# Mutating a nanobody against RutC

The target is the aminoacrylate peracid reductase RutC, a protein of the bacterial pyrimidine utilization pathway. The site is built from a stretch of helix and the loop that follows it, together with nearby strands and loops and the C-terminal tail of the chain shown.

Target sequence: MSVTRIDPEHRMSEAVIHNDTVYYTSVPENLDEDAEAQTANALAVIDKLLTRVGSDKSRILDATIFLVDKADFAAMNRAWDAWVSPGNAPVRCTVQASLMNPKYRVEIKIIAALNPA

Starting nanobody: QVQLQESGGGLVQAGGSLRLSCTTSGFTFSDSRMSWFRQAPGEEREFVGEIIVFIDRTRYADSVKGRFTISRDNAKNTFYLQMNSLKTEDTAVYYCARLQYGARSSDLSGYDPWGQGTQVTVSS

A model of the two together, with the target as the first chain:
Amino acid sequence: MSVTRIDPEHRMSEAVIHNDTVYYTSVPENLDEDAEAQTANALAVIDKLLTRVGSDKSRILDATIFLVDKADFAAMNRAWDAWVSPGNAPVRCTVQASLMNPKYRVEIKIIAALNPA
Amino acid sequence: QVQLQESGGGLVQAGGSLRLSCTTSGFTFSDSRMSWFRQAPGEEREFVGEIIVFIDRTRYADSVKGRFTISRDNAKNTFYLQMNSLKTEDTAVYYCARLQYGARSSDLSGYDPWGQGTQVTVSS
């Protein structure tokens, strides 16, 4: 299987596809909003990317959530629980971490299977 | 406002060809996942084929594979269904539809909007 690089630039690609598997990291676009709103936005960004490459959130295998403030854990989960595909939750971990843009309250890395051909 | 408009339907003899067009507006076509469906009288809407515009990947129902081809023109925000070797069982109203972000392609309720439809009639 070839490697497909989506919107590659000097330092990184927007997404990478290999072996019917997509690799993607989502960041929020609504940087002045709280953790719940930023999480909902980052998840909507994931939905858009997955649709664009022939996948959907029921096909997510693994999600890593980087959360700046551990006090936001419940707020992040409210957005996640409203969004996650029933019966199709991925493997998930949540890690407290400082992020390189000081306005990010959350960043989400996913690995997903493509829809069958 | 998001809109889809089909054109190119009509009457054609079996063995003939038609090309349908779906012109889109109100969204970023190059990021979209678009499908053709068809519906014969008294039947459910049936998947015909799709294009994932961003990666230029197509998929077809088994009943039309090798006879139908989907293409697009990003500059015109338009995608097409080229129908060759038409059969009488291809007679139906043909619809284009956009898959909503986050929806599953197997779920008809995940498509919004739908076009109004264009009639294709294949006579023997």
């Amino acid at each position: 299987m070839s490697v497909t690089r989506i919107d590659p630039e000097h330092r990184m690609s927007e997404a990478v596809i290999h072996n019917d598997t997509v690799y993607y990291t989502s960041v929020p676009e609504n940087l002045d909003e709280d953790a719940e709103a930023q999480t909902a936005n980052a998840l909507a960004v994931i939905d858009k990317l997955l649709t664009r490459v022939g996948s959907d959130k029921s096909r997510i295998l693994d999600a890593t959530i980087f959360l700046v403030d551990k006090a936001d854990f419940a707020a992040m989960n409210r957005a996640w629980d409203a969004w996650v595909s029933p019966g199709n939750a991925p493997v998930r971990c949540t890690v407290q971490a400082s992020l390189m843009n000081p306005k990010y309250r959350v960043e989400i890395k996913i690995i997903a299977a493509l829809n069958p051909a | 406002q998001v809109q889809l408009q089909e054109s190119g339907g009509g009457l054609v003899q079996a063995g003939g060809s038609l090309r349908l067009s779906c012109t889109t507006s109100g969204f970023t076509f190059s990021d979209s996942r678009m499908s053709w469906f068809r519906q014969a009288p008294g039947e459910e809407r049936e998947f015909v084929g799709e294009i994932i515009v961003f990666i230029d990947r197509t998929r077809y129902a088994d009943s039309v594979k090798g006879r139908f081809t989907i293409s697009r023109d990003n500059a015109k925000n338009t995608f097409y269904l080229q129908m060759n070797s038409l059969k009488t069982e291809d007679t139906a109203v043909y619809y284009c539809a956009r898959l909503q972000y986050g929806a599953r392609s197997s779920d008809l309720s995940g498509y919004d909007p739908w076009g109004q439809g264009t009639q294709v009639t294949v006579s023997s």

Nothing here is measured in the lab: the structures are predicted, and each effect is judged by computation. Numbering runs sequentially along each chain and follows no antibody scheme. Each variant is made from, and compared with, the best design so far, which I call the template.

## CDR3, CDR1 and the target helix

The first variant changes glutamine 100 to arginine in CDR3, and the predicted interaction with the target is preserved. The glutamine only grazes the target's Thr51, and the arginine does the same, so the added charge finds no partner. The starting design remains the template.

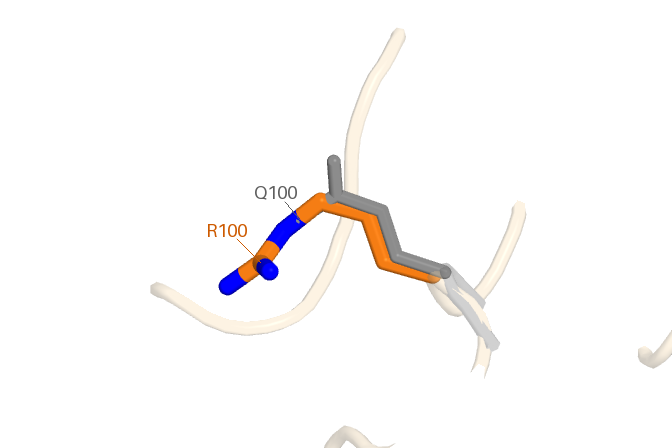
Glutamine 100 to arginine, with the old side chain in gray and the new one in orange; target residues are blue in the close-ups, though none is near enough to be drawn here. Dashes in these pictures mark polar contacts in a single prediction; the text follows the consensus of the predictions, so the two can differ.

Mutating aspartate 31 to tryptophan in CDR1, together with tyrosine 101 to methionine in CDR3, renders the nanobody far less potent in predicted binding. In the template, Asp31 forms salt bridges with the target's Lys48 and Arg52, while Tyr101 lies against Asp47, Lys48 and Thr51 of the same target helix. The variant cannot be placed on the target with confidence. Tryptophan cannot replace the negative charge, and methionine lacks the flat ring, but either loss or both could be responsible. Neither mutation is kept.

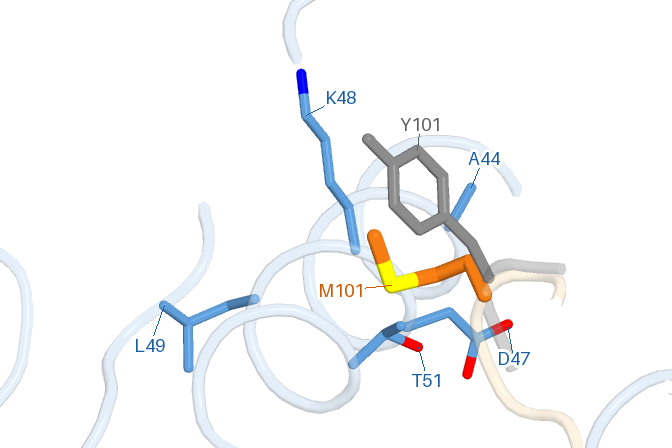
Tyrosine 101 to methionine, with the variant laid onto the template's pose beside target residues including Asp47, Lys48 and Thr51.

Changing glycine 102 to glutamine is expected to leave the nanobody a much weaker binder. This CDR3 glycine makes a backbone hydrogen bond to the target's Thr51, and with glutamine there the complex has no reliable arrangement. A backbone that comes so close to the helix probably leaves little room for a side chain, so the glycine stays.

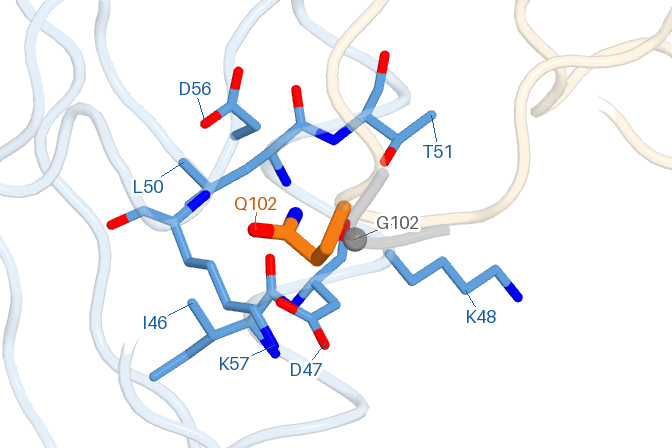
Glycine 102 to glutamine, superposed on the template's pose, with target residues including Asp47, Leu50, Thr51 and Lys57.

## CDR2 and the end of the helix

In the valine 53 to alanine variant, the modelled interaction is greatly weakened. The nanobody's Val53, in CDR2, has no steady contact with the target, yet the alanine version has no well-defined binding mode. The contacts do not explain this. The valine may support the shape of its loop, since both its neighbors touch the target. It is retained.

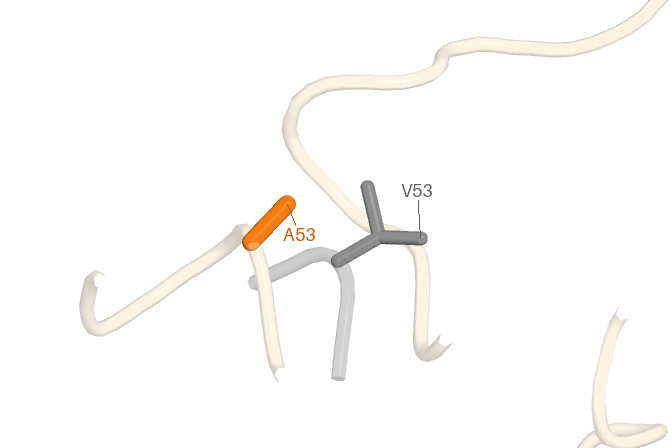
Valine 53 to alanine in the nanobody, with no target residue close enough to be drawn.

Combining isoleucine 52 to phenylalanine in CDR2 with tyrosine 101 to leucine makes the nanobody a less potent binder in the prediction. Ile52 normally rests on the target's Gly54, just past the helix, and Tyr101 covers the helix itself. The double mutant's placement is uncertain. A phenyl ring may be too bulky so close to the target's backbone, and leucine may cover the helix poorly, but the two effects cannot be separated. The template is unchanged.

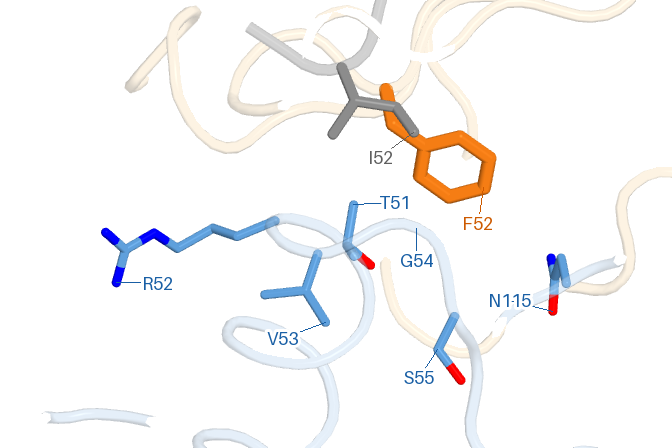
Isoleucine 52 to phenylalanine, shown with the target's Thr51 through Ser55 and Asn115.

## Between the helix and the C-terminal tail

Mutating arginine 33 to histidine in CDR1 is predicted to leave the nanobody a stronger binder. The arginine leans on the target's Thr51 and hydrogen-bonds to its Asn115, whereas the histidine only brushes both. Meanwhile Arg104 in CDR3 gains contact with the target's Asp56. Since position 33 itself now touches less, I suspect an indirect benefit: a shorter, mostly neutral side chain may let CDR3 settle more comfortably. This variant becomes the template.

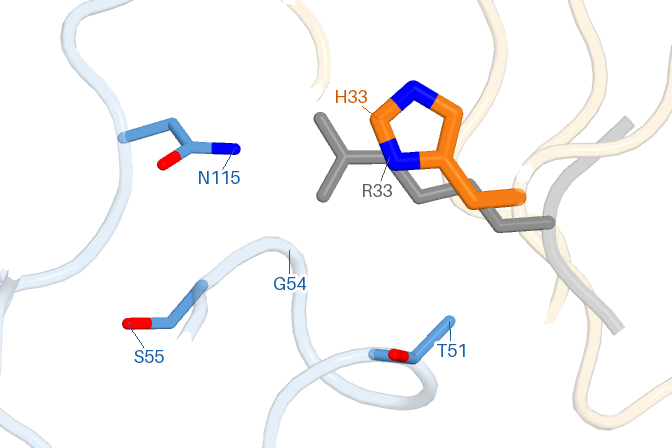
Arginine 33 to histidine, with the target's Thr51, Gly54, Ser55 and Asn115.

In the arginine 59 to phenylalanine variant, the computed interaction is weakened. Both side chains at this CDR2 position lie against Ala117, the last residue of the target chain, so the contacts give no clear reason. A flexible, charged group may suit the edge of the interface better than a hydrophobic ring. Arg59 stays.

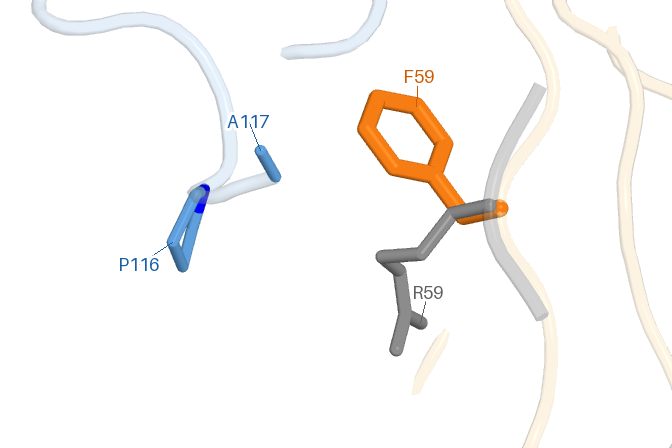
Arginine 59 to phenylalanine, beside the target's Pro116 and Ala117.

## Along CDR3

Changing glycine 102 to lysine renders the nanobody far less potent in modelled binding. The glycine's backbone hydrogen bond to the target's Thr51 is present in the template, but the lysine variant finds no convincing fit and is dropped. Neutral glutamine and charged lysine fare alike, which points to size, or to a backbone conformation that favors glycine, more than to charge.

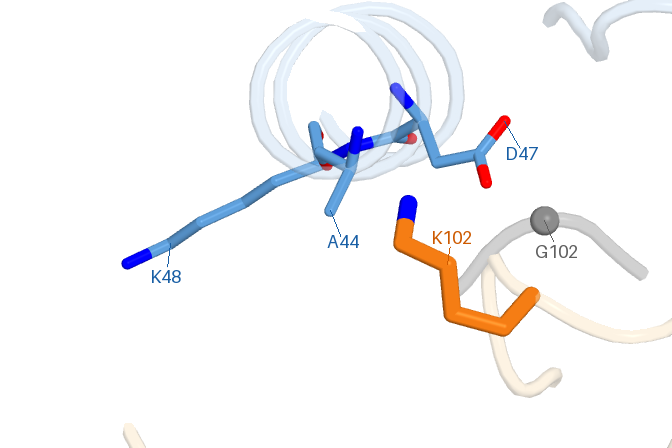
Glycine 102 to lysine, laid onto the template's pose, with the target's Ala44, Asp47 and Lys48.

Mutating tyrosine 101 to arginine is expected to leave a far weaker binder. In this template the ring sits against the target's Lys48 and Thr51, and with arginine the nanobody can no longer be positioned reliably. Because position 101 changes alone here, the loss can be assigned to it. A likely reason is that arginine gives up the aromatic surface and brings a positive charge toward the target's Lys48 and Arg52. The tyrosine is kept.

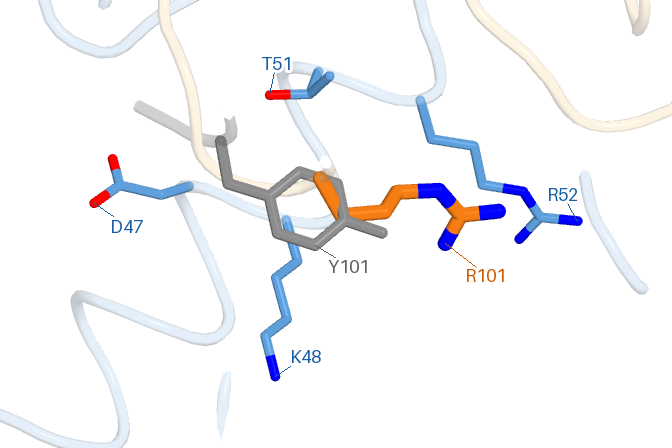
Tyrosine 101 to arginine, with the target's Asp47, Lys48, Thr51 and Arg52.

With serine 106 changed to threonine, the predicted interaction is about the same. Neither residue makes a lasting contact with the target, so the extra methyl group appears to have nothing to act on. The template keeps its serine.

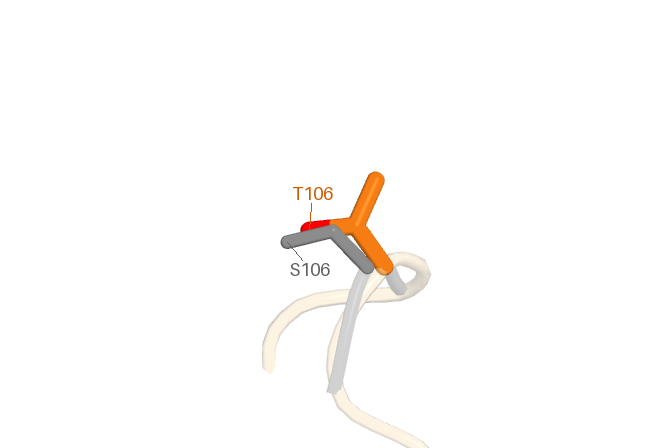
Serine 106 to threonine, with no target residue near enough to appear.

## The strands and the helix face

Pairing phenylalanine 54 to leucine in CDR2 with glutamine 100 to arginine renders the nanobody more potent in predicted binding. Leu54 keeps the phenylalanine's contacts with the target's Ile6 and Arg52, and Arg100, like the glutamine, only skims the target's Thr51. Next door to the leucine, the nanobody's Ile55 trades its contact with the target's Val53 for one with Ile17, on a target strand.

The smaller leucine may let these two hydrophobic CDR2 residues fit more snugly against the strands. Arg100 made little difference alone, so Leu54 is the likelier contributor, although that test was on an earlier template and Leu54 is not tried by itself. Both mutations pass into the new template.

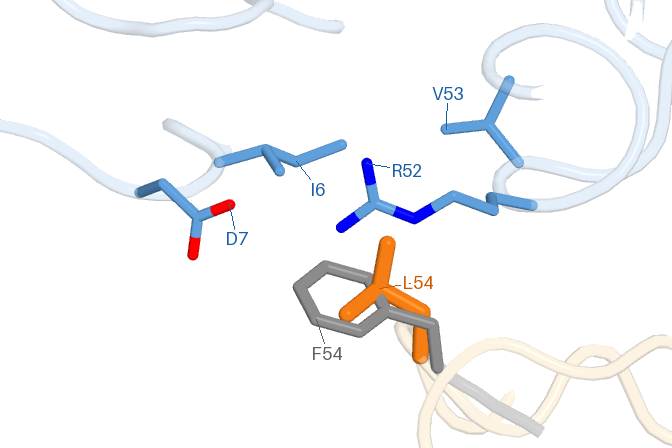
Phenylalanine 54 to leucine, with the target's Ile6, Asp7, Arg52 and Val53.

Changing tyrosine 101 to histidine is predicted to leave the nanobody a weaker binder. Tyrosine reaches both Lys48 and Thr51 on the target helix, while histidine holds on to Lys48 only. The smaller, more polar ring seems to cover too little of this surface, and the mutation is not carried forward.

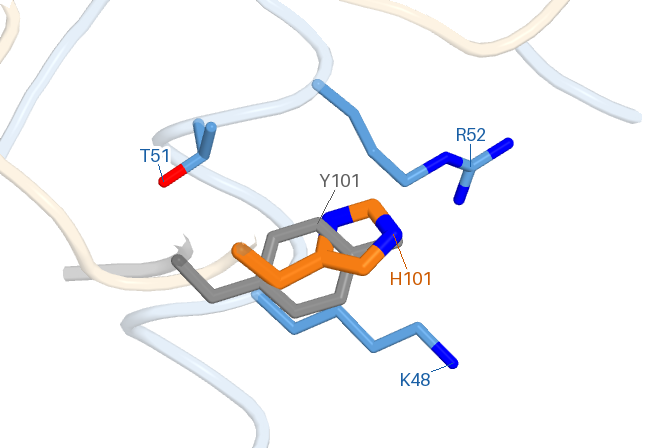
Tyrosine 101 to histidine, with the target's Lys48, Thr51 and Arg52.

## The helix and its following loop

In the arginine 104 to tyrosine variant, the modelled interaction is strengthened. In the template this CDR3 arginine lies against the target's Asp56 and hydrogen-bonds to its Ser58 and Ser85. Tyrosine gives up those bonds, stays on Asp56 and adds contact with the target's Lys57. An aromatic ring can lie along a lysine's hydrocarbon stem without charge repulsion, which may be worth more than hydrogen bonds that water can also supply. This variant is now the template.

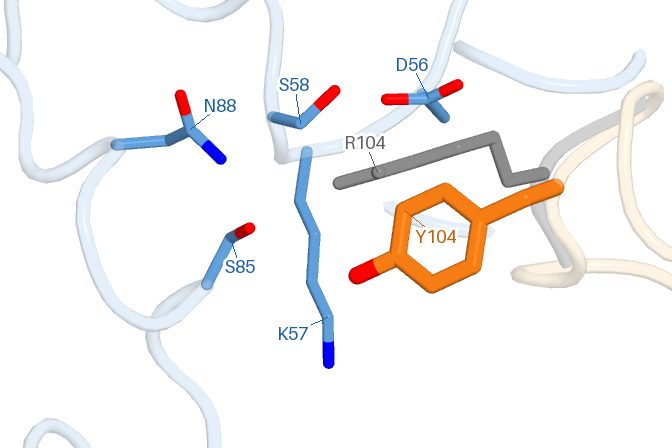
Arginine 104 to tyrosine, with the target's Asp56, Lys57, Ser58, Ser85 and Asn88.

On this template, tyrosine 101 to histidine renders the nanobody far less potent in computed binding. This time the histidine touches both Lys48 and Thr51 of the target, just as tyrosine does, so the contacts do not account for the larger penalty. Losing Thr51 therefore cannot be the whole explanation for histidine's earlier result. The size and character of the ring may matter more than which residues it reaches. Tyr101 stays.

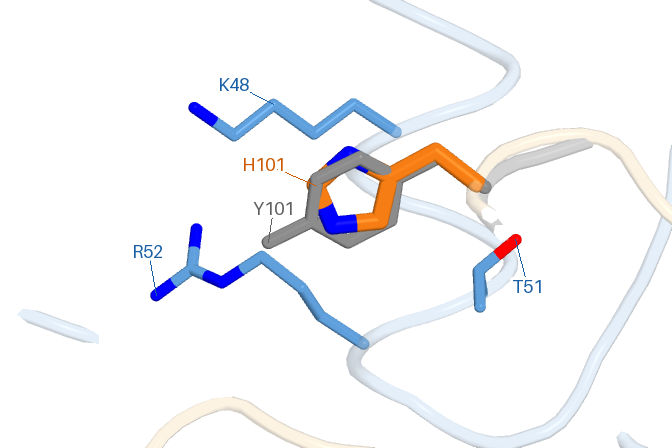
Tyrosine 101 to histidine in the Tyr104 template, beside the target's Lys48, Thr51 and Arg52.

## Charged contacts of CDR1 and CDR2

Mutating aspartate 31 to threonine along with arginine 57 to leucine is expected to leave a weaker binder. Asp31 forms a salt bridge with the target's Arg52; threonine still rests against that residue but offers only a hydrogen bond. Arg57, in CDR2, forms a salt bridge with the target's Asp20, lies on its Leu114 and hydrogen-bonds to the backbone of its Asn115, whereas leucine makes no steady contact.

The nanobody's Arg59 picks up contact with the target's Asn115 and hydrogen bonds to the backbone of Asn115 and Pro116, apparently without making up the difference. The lost charge pairing is a plausible cause, though neither mutation can be blamed alone. Both are discarded.

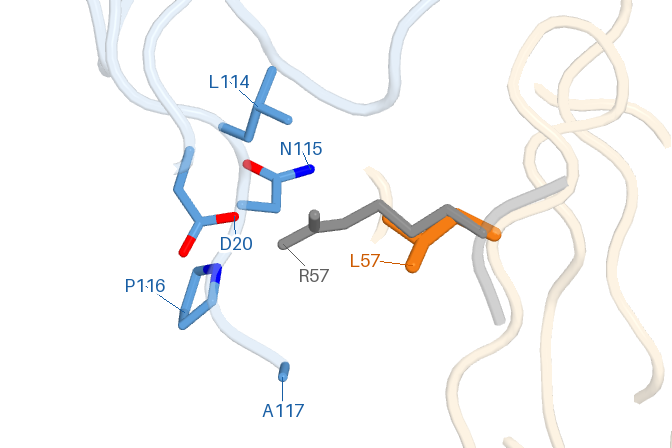
Arginine 57 to leucine, with the target's Asp20 and Leu114 through Ala117.

## The whole interface

The best design carries arginine 33 to histidine, phenylalanine 54 to leucine, glutamine 100 to arginine and arginine 104 to tyrosine. It is predicted to bind far better than the starting nanobody, and its interface is modelled with confidence.

Final nanobody: QVQLQESGGGLVQAGGSLRLSCTTSGFTFSDSHMSWFRQAPGEEREFVGEIIVLIDRTRYADSVKGRFTISRDNAKNTFYLQMNSLKTEDTAVYYCARLRYGAYSSDLSGYDPWGQGTQVTVSS

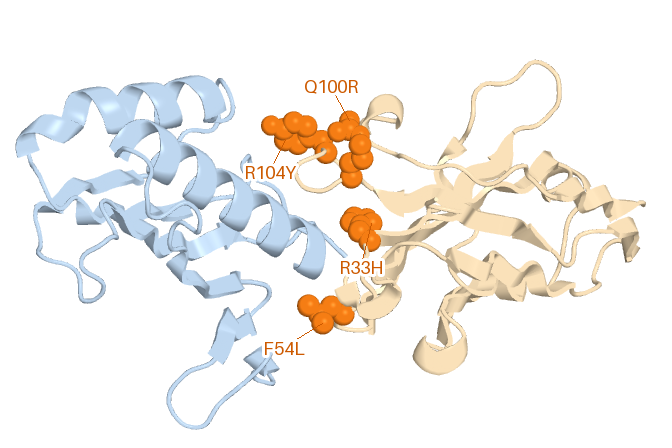
The final complex, with the target in pale blue, the nanobody in pale orange and the side chains that differ from the start as orange spheres.

On the target helix, the predictions favor a tyrosine at nanobody position 101, lying over Lys48 and Thr51, and a glycine at 102, whose backbone bonds to Thr51. They prefer tyrosine to arginine at 104, against the target's Asp56 and Lys57, and the compact histidine to arginine at 33. In CDR2 the favored design presents aliphatic side chains: Ile52 on the target's Val53 and Gly54, Leu54 on its Ile6 and Arg52, and Ile55 on its Ile17. Around these, Asp31 and Arg57 complement the charges of the target's Arg52 and Asp20, though the evidence for them, as for Ile52, comes from paired mutations.

The predictions argue against long side chains at nanobody position 102, histidine or arginine at 101, and phenylalanine at 59. Positions 100 and 106 tolerate the substitutions tried, but a lack of contact is no guarantee of freedom: the nanobody's Val53 has no steady hold on the target, and trimming it to alanine is still predicted to be very costly.